# Gripping an acidic helix and its arginine neighbours

A lone valine sits among three glutamates on one helix of this target, so the surface offers a greasy foothold in strongly negative company. Arginines lie close by, one further along the helix and others on neighbouring loops. The target is a class II aldolase family protein from Bacillota, and the sequence shown may be only one of its domains.

Target sequence: MYTQDQARDAVIAAIQAICQRGYALGTSGNVSVRTHEDAFVITPSSRPYPITTREDLCLVRLDGSGAQGPYPPSIEMSLHRRIYELRPDVMAVVHTHSPYAVTAASLEGIATIPPVDIEAVLYLGGSIAVAPFAPPGSAPLALNTGASLRDRAAVLLQNHGGVGVGRSIEDALSATDHLERLCQIYLTAVGRGRPRALPEEYLVEAMAQSRKQRGLY

Starting binder sequence: GFKFSSEMTEDELIDLMFEAHKQITKENGLYRAPKADFRKYMKMILKSTRAHLADDGLKFSDLSPDEFQKIADQAVADAIEILGISHAAEHGN

Predicted starting complex, target first:
């Protein structure tokens, strides 16, 4: 569990990381970290990440009783809260508009991205769902995201982007990196042929190992 | 839903899990694996689950009914996913 000060530092480091990786342009995306006091710290809406400070961040109560900070919280606050409600193991949530995630989320007829390689299974947990489209900032988007995430470390948002989650900000960033990597691999592979499935016996053990490493049994 | 118990024999448990597999795949339009395939991979999943519990010094009998139910539900979900991935790869879905 993070203290509020630790959560603020973690969010600041993460927004710098996603900007450096090219996953966010200016104000797109959002990051939150869960705290001890049944709350989470989240990025504000519409403030450019290069000038965002720890003091600009919002403290939001999980019970919905309020938000504190000099700026309104991210429009996706409800999406982050929903994930924390459904996944007690998750301490950090990273949402980005990275190009391969957006592309993979925007394919007609594709509701899931299979775990094309061994790292997708180990770091993300298996197949990654594409949550149905709903307007940004809307209650339906939060509900769709929560339902589609299940026990995975990531989920795609139709025509929108991706979400990575973890037991720490480092794990959520790793999930975000692995989500973008999986989407790139998948898009490249289907453009050239049909991806070979991982052996079923390997999937059995690797999915269980991933779940244990992510604190899900 | 289906109620799974750590007091069931493995065959009883897998048979009930297969009933859950049939219902879930029907309700969600998912690939329903033949019983023989389901049993084969469910045995592997349960073996892996026991090994991971043993790493923490635990057996199925050490779990509360709710803890066991969660693990069993996850095992059914894993089998549905794994068998679905393999089916889609073989048939170009």

The valine is Val204, and the glutamates are Glu200, Glu201 and Glu205. Arg211 lies further along the helix, with Arg150 and Arg152 on a loop. The binder, a minibinder of 93 residues, meets this surface with its second and third helices. Every structure and every binding change here was computed by a structure prediction model scoring its own interfaces; nothing was measured. In each mutant, the changed positions belong to the binder, and the template is the best-predicted design so far.

## Tyrosine in place of His52, lysine in place of Ile82

In the starting design, His52 on helix 2 hydrogen-bonded to the target's Glu205 and lay against Ala208, Gln209 and Lys212. Ile82 on helix 3 packed against Glu200, Leu203, Val204 and Met207. By the model's reckoning, the two changes together appeared to compromise binding badly, and the template stayed as it was. The model found no placement it trusted, so no new contacts could be read. Lysine's charge was probably a poor match for the greasy part of the Ile82 site.

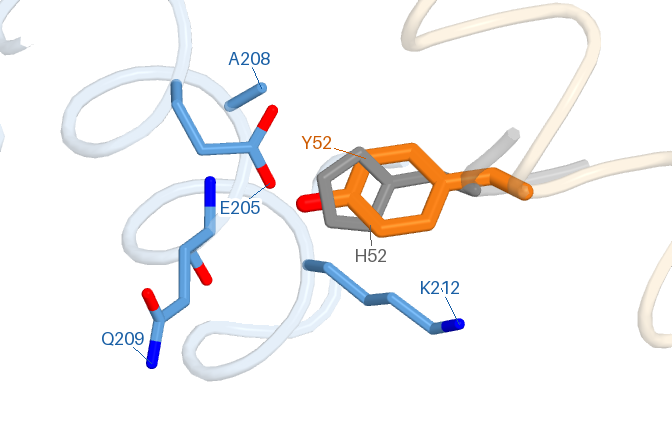
Close-up of tyrosine in place of His52 (old side chain gray, new orange), laid onto the earlier pose, with target residues Glu205, Ala208, Gln209 and Lys212 in blue. Here and below, any dashes link polar atoms that lie close in one sampled model; a bond that most other predictions lack is treated as absent in the text.

## Arginine in place of Asp37, isoleucine in place of Gln74, methionine in place of Ala77

Asp37 on helix 2 had no steady partner. On helix 3, Gln74 lay against the target's Arg211, and Ala77 only grazed Arg150. Honestly, this mutant looked like an improvement in the predictions, and it became the template. Arg37 now formed a salt bridge with Glu200, Ile74 kept the contact with Arg211, and Met77 packed properly against Arg150, while the binder's Met44 lost Val204. Opposite charges meeting at Glu200 may have helped, but the three changes came together and cannot be ranked.

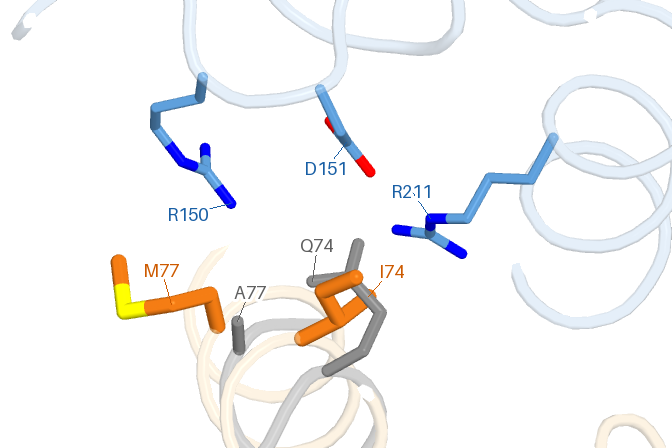
Close-up of isoleucine in place of Gln74 and methionine in place of Ala77, with target residues Arg150, Asp151 and Arg211.

## Valine in place of Ile45, alanine in place of Ser48, arginine in place of Asp78

Ile45 packed on the target's Val204, and Ser48 hydrogen-bonded to Glu205. Asp78 on helix 3 touched Met207 and formed a salt bridge with Arg211. With these three changes, the overall complex was predicted to be far more loosely bound, so the template was kept. The pose was too uncertain to interpret. The likeliest culprit on chemical grounds was Arg78, which would set positive charge against Arg211.

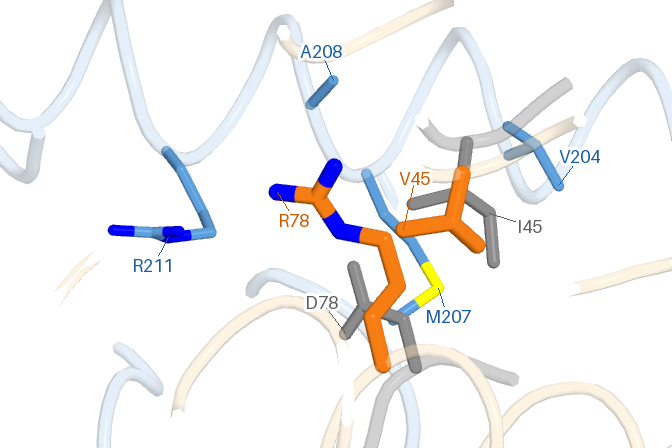
Close-up of arginine in place of Asp78 and valine in place of Ile45, with target residues Val204, Met207, Ala208 and Arg211.

## Glutamine in place of His52, tryptophan in place of Asp55, valine in place of Asp78

His52 still contacted the target's Glu205, Ala208 and Gln209. Asp55, one turn along helix 2, formed a salt bridge with Lys212, and Asp78 formed its own with Arg211. The combination appeared strongly detrimental to predicted binding, and the template did not change. No dependable arrangement emerged. Two acids had been swapped for uncharged side chains opposite basic residues, which plausibly cost attraction.

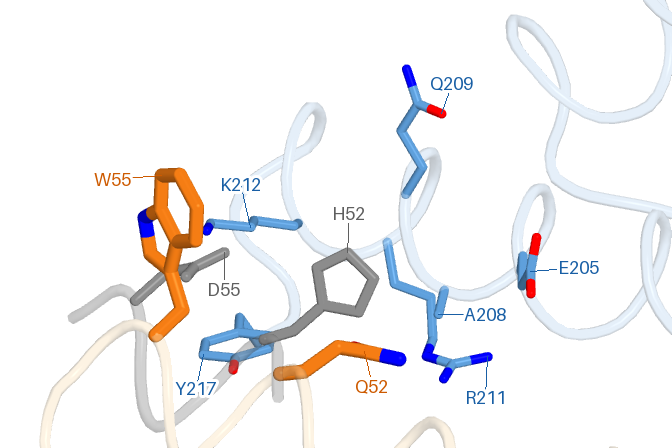
Close-up of glutamine in place of His52 and tryptophan in place of Asp55, with target residues Glu205, Ala208, Gln209, Arg211, Lys212 and Tyr217.

## Leucine in place of Met44, tyrosine in place of Asp78

Met44 on helix 2 rested against the target's Glu201, while Asp78 again held Arg211 and touched Met207. The predicted grip of this variant on the target loosened markedly, and the template stood. The model could not settle the binder in place. Tyrosine carries no negative charge to offer Arg211, a probable part of the loss, though the leucine change was not tested apart from it.

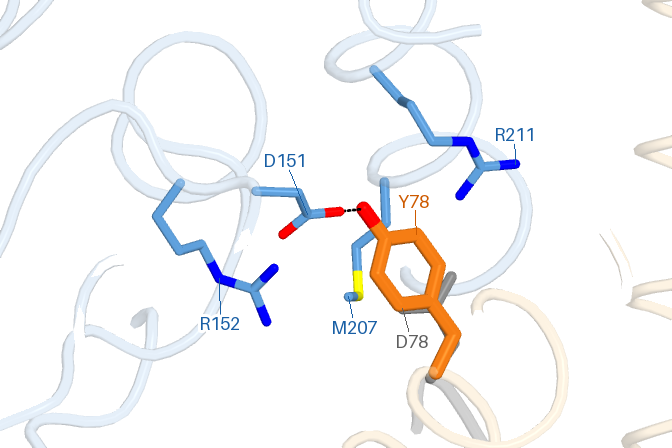
Close-up of tyrosine in place of Asp78, with target residues Asp151, Arg152, Met207 and Arg211.

## Lysine in place of Met44, proline in place of Ile45, arginine in place of Glu81

Met44 touched the target's Glu201, and Ile45 touched Val204. Glu81 on helix 3 did more: it hydrogen-bonded to Ser127, both side chain and backbone, and formed a salt bridge with Arg152. According to the model, this trio appeared to compromise binding severely, leaving the template in place. The new contacts could not be resolved. Arginine at 81 would probably repel Arg152 where glutamate had attracted it.

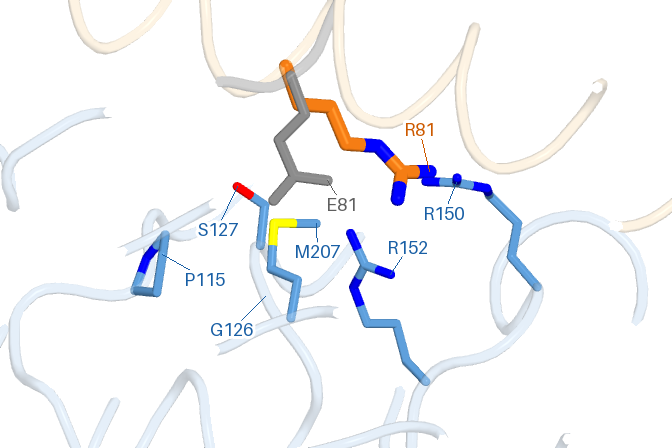
Close-up of arginine in place of Glu81, laid onto the earlier pose, with target residues Pro115, Gly126, Ser127, Arg150, Arg152 and Met207.

## Alanine in place of Arg37, aspartate in place of Ile71, tyrosine in place of Met77

Arg37 held the target's Glu200 in a salt bridge, Ile71 near the start of helix 3 packed on Tyr217, and Met77 packed on Arg150. Honestly, the mutant looked like a step backward in the predictions, and the template was retained. Ala37 and Asp71 found no steady contacts, though Tyr77 kept Arg150. Elsewhere on the binder, Tyr41 lost its hydrogen bond to Glu200 and Met44 regained Val204. A charged aspartate was perhaps a poor substitute for isoleucine beside an aromatic ring.

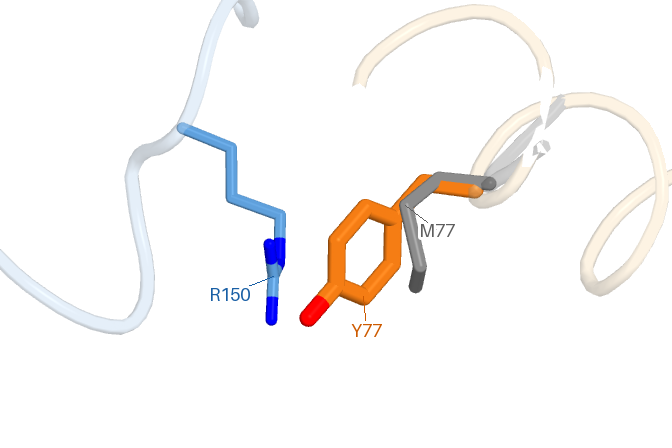
Close-up of tyrosine in place of Met77, with target residue Arg150.

## Threonine in place of Arg37, alanine in place of Glu81, phenylalanine in place of Ile82

These positions contributed the salt bridge to the target's Glu200, the polar hold on Ser127 and Arg152, and the packing against Glu200, Leu203, Val204 and Met207. With all three altered, the overall complex was predicted to be much more loosely bound, and the template was unchanged. Its geometry remained unclear. Alanine at 81 can supply neither the charge nor the side-chain hydrogen bonds of glutamate, a likely contributor.

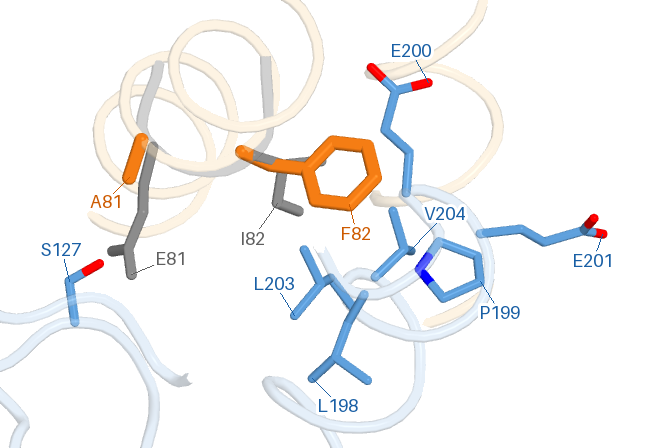
Close-up of alanine in place of Glu81 and phenylalanine in place of Ile82, laid onto the earlier pose, with target residues Ser127, Leu198, Pro199, Glu200, Glu201, Leu203 and Val204.

## Valine in place of Ser48, tyrosine in place of Ile82, threonine in place of Ser86

Ser48 hydrogen-bonded to the target's Glu205, Ile82 filled the patch around Leu203, Val204 and Met207, and Ser86 on helix 3 hydrogen-bonded to Glu200. The three changes appeared highly detrimental to predicted binding, so the template carried on. Again the model offered no trustworthy pose. Valine's side chain cannot hydrogen-bond to Glu205, which may explain part of the drop.

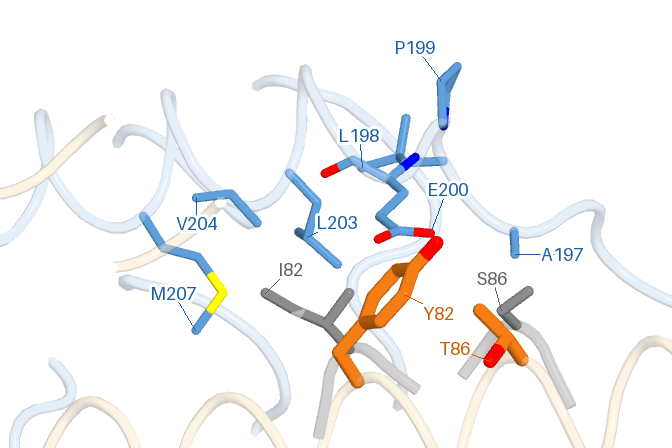
Close-up of tyrosine in place of Ile82 and threonine in place of Ser86, with target residues Ala197, Leu198, Pro199, Glu200, Leu203, Val204 and Met207.

## Valine in place of Ile80, aspartate in place of Glu81

Ile80 had no steady contact with the target, whereas Glu81 held Ser127 and Arg152. The predicted grip of this variant on the target tightened, and it became the new template. Asp81 kept both hydrogen bonds to Ser127 and the salt bridge with Arg152, and now packed on Met207. Val80 still touched nothing steadily, and the binder's Asp55 lost Lys212. Aspartate is shorter but keeps the negative charge, which fits the preserved contacts; the gain itself is not clearly explained by them.

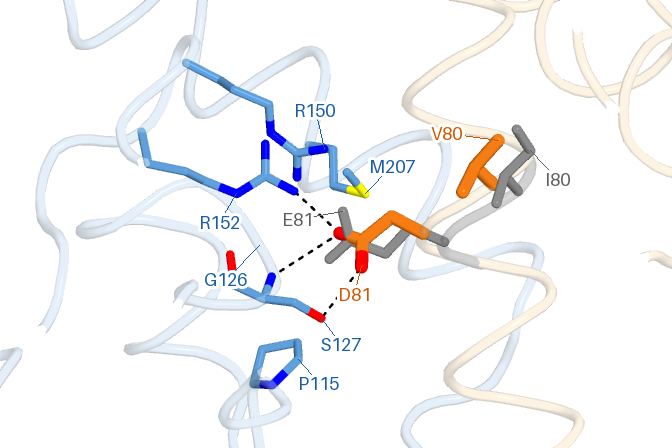
Close-up of aspartate in place of Glu81 and valine in place of Ile80, with target residues Pro115, Gly126, Ser127, Arg150, Arg152 and Met207.

## Proline in place of Lys70, valine in place of Ala88, proline in place of Ala89

Lys70 and Ala88, toward opposite ends of helix 3, had no steady contacts, while Ala89 packed on the target's Ala197. In the model's view, these changes appeared to compromise binding, and the template remained. Pro89 lost Ala197, and Val88 merely brushed Arg194. The binder's Asp81 gave up Ser127 for a salt bridge with Arg150, and Asp55 recovered Lys212. Proline fits poorly within a helix, so some distortion of helix 3 is a reasonable suspicion.

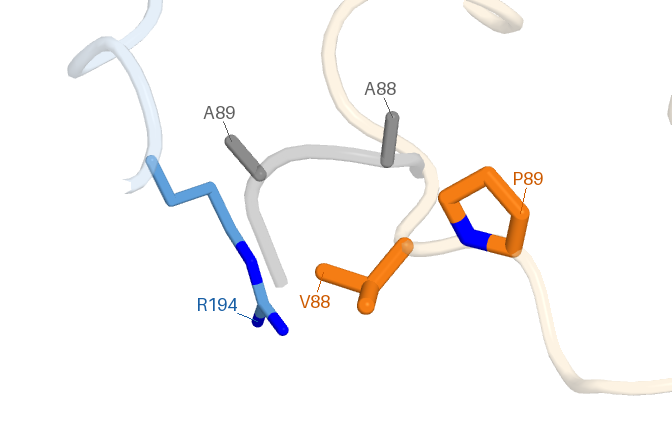
Close-up of proline in place of Ala89 and valine in place of Ala88, with the old binder laid onto the new pose and target residue Arg194.

## Glutamate in place of Asp55, valine in place of Ile71

Asp55 no longer had a steady partner in the template, and Ile71 just grazed the target's Tyr217. Honestly, the mutant looked like a wash in the predictions, and the template was not replaced. Neither new side chain made a steady contact. The binder's Ile85 gained Ala197, while Arg37 lost its salt bridge with Glu200 and Ser86 its packing there. Both changes preserved the character of the side chain, which may be why little shifted overall.

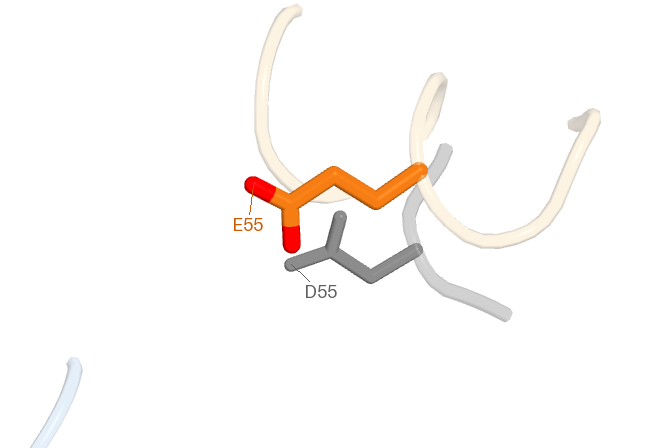
Close-up of glutamate in place of Asp55, with no target residue near enough to be drawn.

## Leucine in place of Ser48, asparagine in place of Ile82, glutamate in place of Gly92

Ser48 bonded to the target's Glu205, Ile82 occupied its usual greasy patch, and Gly92 in the C-terminal tail skimmed Arg194. With this trio, the overall complex was predicted to be far more loosely bound, and the template held its place. The model reached no clear answer on how the binder sat. Asparagine is polar, and probably paid a price against Leu203, Val204 and Met207.

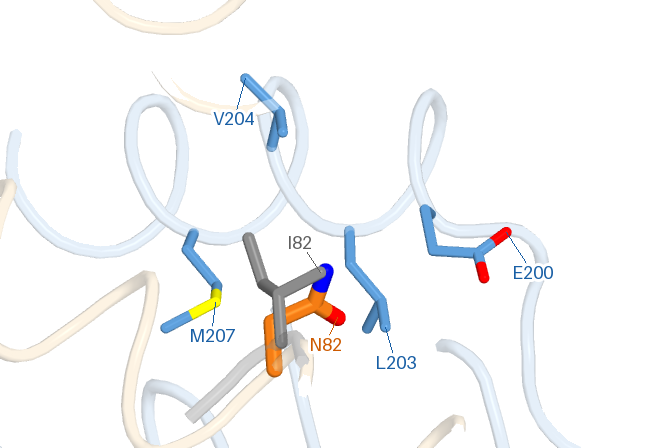
Close-up of asparagine in place of Ile82, laid onto the earlier pose, with target residues Glu200, Leu203, Val204 and Met207.

## Arginine in place of Tyr41, lysine in place of Ser86, tryptophan in place of Gly92

Tyr41 and Ser86 both hydrogen-bonded to the target's Glu200, and Gly92 skimmed Arg194. The combination appeared inconsequential for predicted binding, so the template was kept. Arg41 formed a salt bridge with Glu200, but the binder's Arg37 lost its own. Lys86 only packed there. Trp92 spread over Val190, Gly193, Arg194 and Pro195, its side chain hydrogen-bonding to the backbone of Gly193. One charge pair had apparently been traded for another.

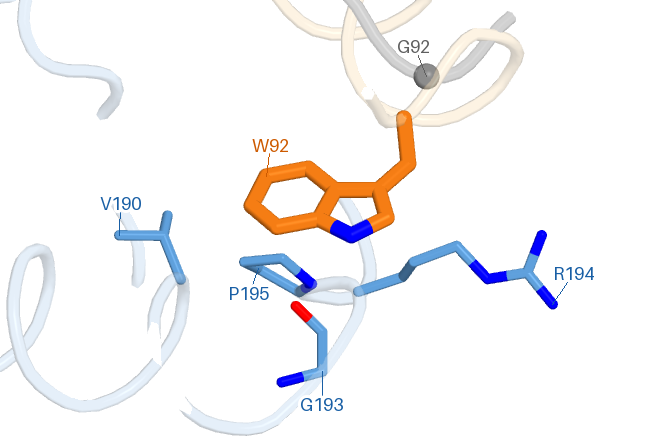
Close-up of tryptophan in place of Gly92, with target residues Val190, Gly193, Arg194 and Pro195.

## Valine in place of Lys3, leucine in place of Tyr41, asparagine in place of His91

Lys3, in the N-terminal loop, had no steady contact. Tyr41 hydrogen-bonded to and packed on the target's Glu200, and His91 grazed Arg194. The predicted grip of this variant on the target tightened by a large margin, and it became the template. Yet Leu41 only skimmed Glu200 and Val204, Asn91 did no more than His91 had, and Val3 touched nothing steadily. The binder's Ile85 gained Ala197. These contacts do not account for so large a gain, and no single change can claim it.

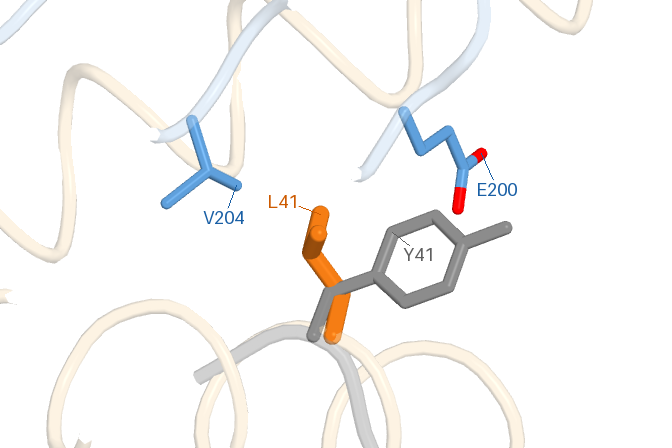
Close-up of leucine in place of Tyr41, with target residues Glu200 and Val204.

## Phenylalanine in place of Ile45, aspartate in place of Ile74

Ile45 packed on the target's Val204 and Ile74 on Arg211. By the model's estimate, the pair appeared to compromise binding heavily, and the template survived. Phe45 kept Val204, and Asp74 even formed a salt bridge with Arg211. The binder's Asp78 also picked up Arg150 and Arg152, but Asp81 lost Met207, Ile85 lost Leu203 and Ala89 lost Ala197. Asp74 also sat near the target's Asp151, where like charges probably repelled.

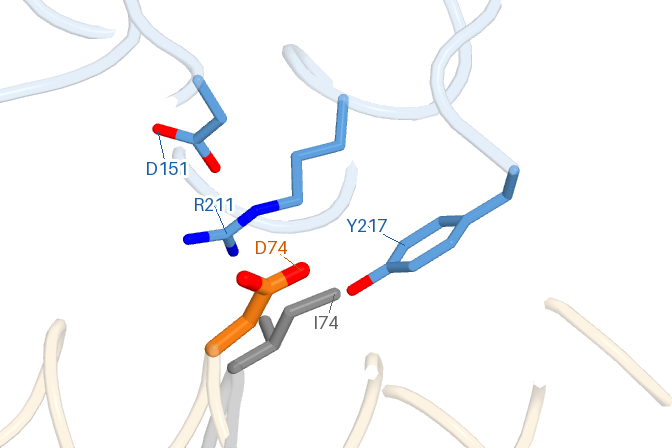
Close-up of aspartate in place of Ile74, with target residues Asp151, Arg211 and Tyr217.

## Tryptophan in place of Ala88, tryptophan in place of Asn93

Ala88 grazed the target's Arg194, and Asn93, the last residue, had no steady contact. Honestly, the double-tryptophan mutant looked like a wash in the predictions, and the template stayed. Trp88 packed on Pro114, Pro195 and Ala197, and Trp93 on Tyr186, while the binder's Ile85 lost Ala197. The large aromatic surfaces found partners, but their benefit may have been offset by that loss.

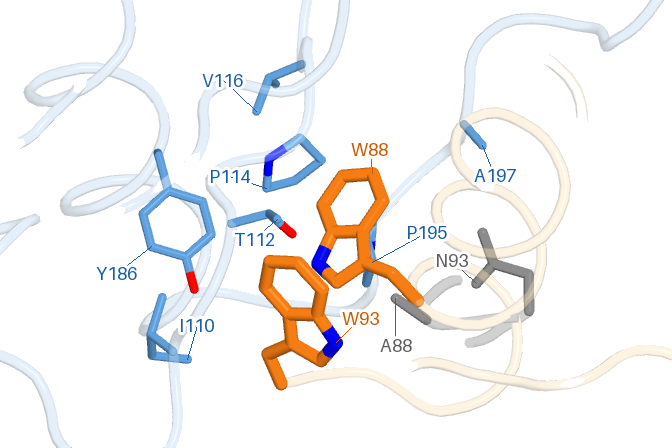
Close-up of tryptophan in place of Asn93 and of Ala88, with the old binder laid onto the new pose and target residues Ile110, Thr112, Pro114, Val116, Tyr186, Pro195 and Ala197.

## Leucine in place of Ile82, glutamine in place of Ile85, glutamine in place of Asn93

Ile82 packed on the target's Glu200, Leu203, Val204 and Met207, Ile85 on Pro115, Ala197 and Leu203, and Asn93 on nothing steady. With these changes, the overall complex was predicted to be more loosely bound, and the template was retained. Leu82 kept only Leu203 and Met207, Gln85 only Pro115, and Gln93 gained nothing. The binder's Asp81 exchanged Ser127 for Arg150, while Leu41 packed on Glu200 and His52 on Gln209. Polar glutamine was likely a poor fit for the greasy surface at 85.

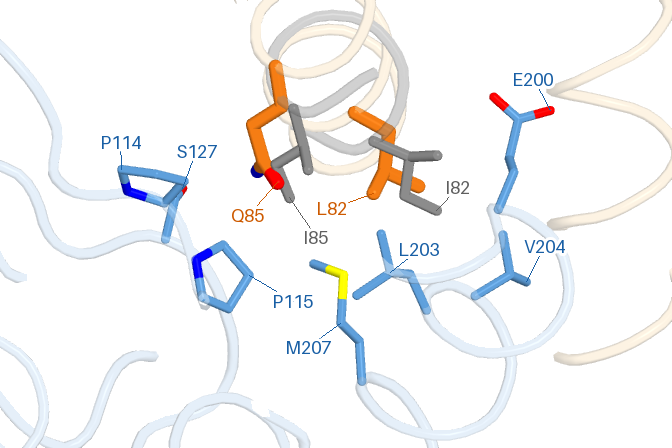
Close-up of leucine in place of Ile82 and glutamine in place of Ile85, with target residues Pro114, Pro115, Ser127, Glu200, Leu203, Val204 and Met207.

## The best-predicted design

The overall best was the mutant with Val3, Leu41 and Asn91, which also carried Arg37, Ile74, Met77, Val80 and Asp81 from earlier rounds. It was predicted to bind far better than the starting design, with a confidently modelled interface.

Final binder sequence: GFVFSSEMTEDELIDLMFEAHKQITKENGLYRAPKARFRKLMKMILKSTRAHLADDGLKFSDLSPDEFQKIADIAVMDAVDILGISHAAENGN

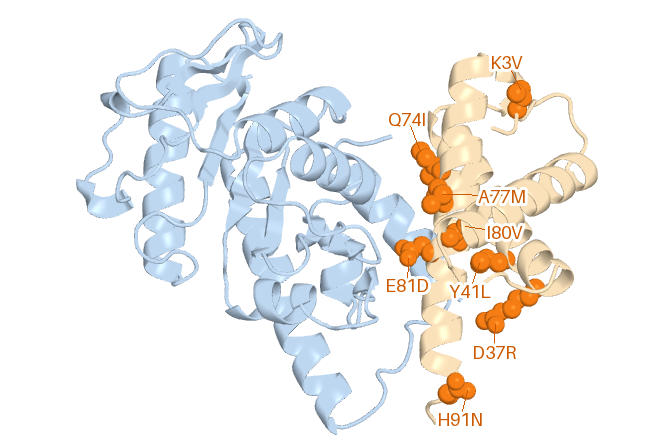
The whole final complex, target pale blue and binder pale orange, with the side chains that differ from the start as orange spheres.

## What this target wants from a binder

The predictions favor a greasy core on helix 3 flanked by acids. Isoleucine at 82 suits the patch of Leu203, Val204 and Met207: lysine, phenylalanine, tyrosine, asparagine and leucine all came with losses, though never alone. Ile85 extends that core, and glutamine there accompanied a loss. On helix 2, Ile45 and Met44 cover Val204 and Glu201, and no replacement tried at either was in a successful mutant.

The target's arginines call for acids at 78 and 81. Aspartate at 78 faces Arg211, and every substitute coincided with a large loss. Position 81 accepted aspartate for glutamate, but not arginine or alanine. More acid is not automatically better: aspartate at 74 came with a large loss near Asp151, whereas isoleucine arrived with a gain.

Glu205 favors small, polar Ser48 and the hydrogen-bonding His52. Glu200 can pair with Arg37, but that salt bridge vanished in two mutants predicted to bind about as well, so it may be helpful rather than essential. Position 41 tolerated arginine, and leucine there was part of the largest gain, for reasons still unclear.

The predictions advise against proline inside the helices, polar groups in the greasy core, and positive charge facing the arginines. Nor did tryptophans at the edge, at 88, 92 and 93, bring a predicted gain, despite their added contacts. Since nearly every change was tested in company, these are preferences to test singly, and whether any of the designs binds remains unknown.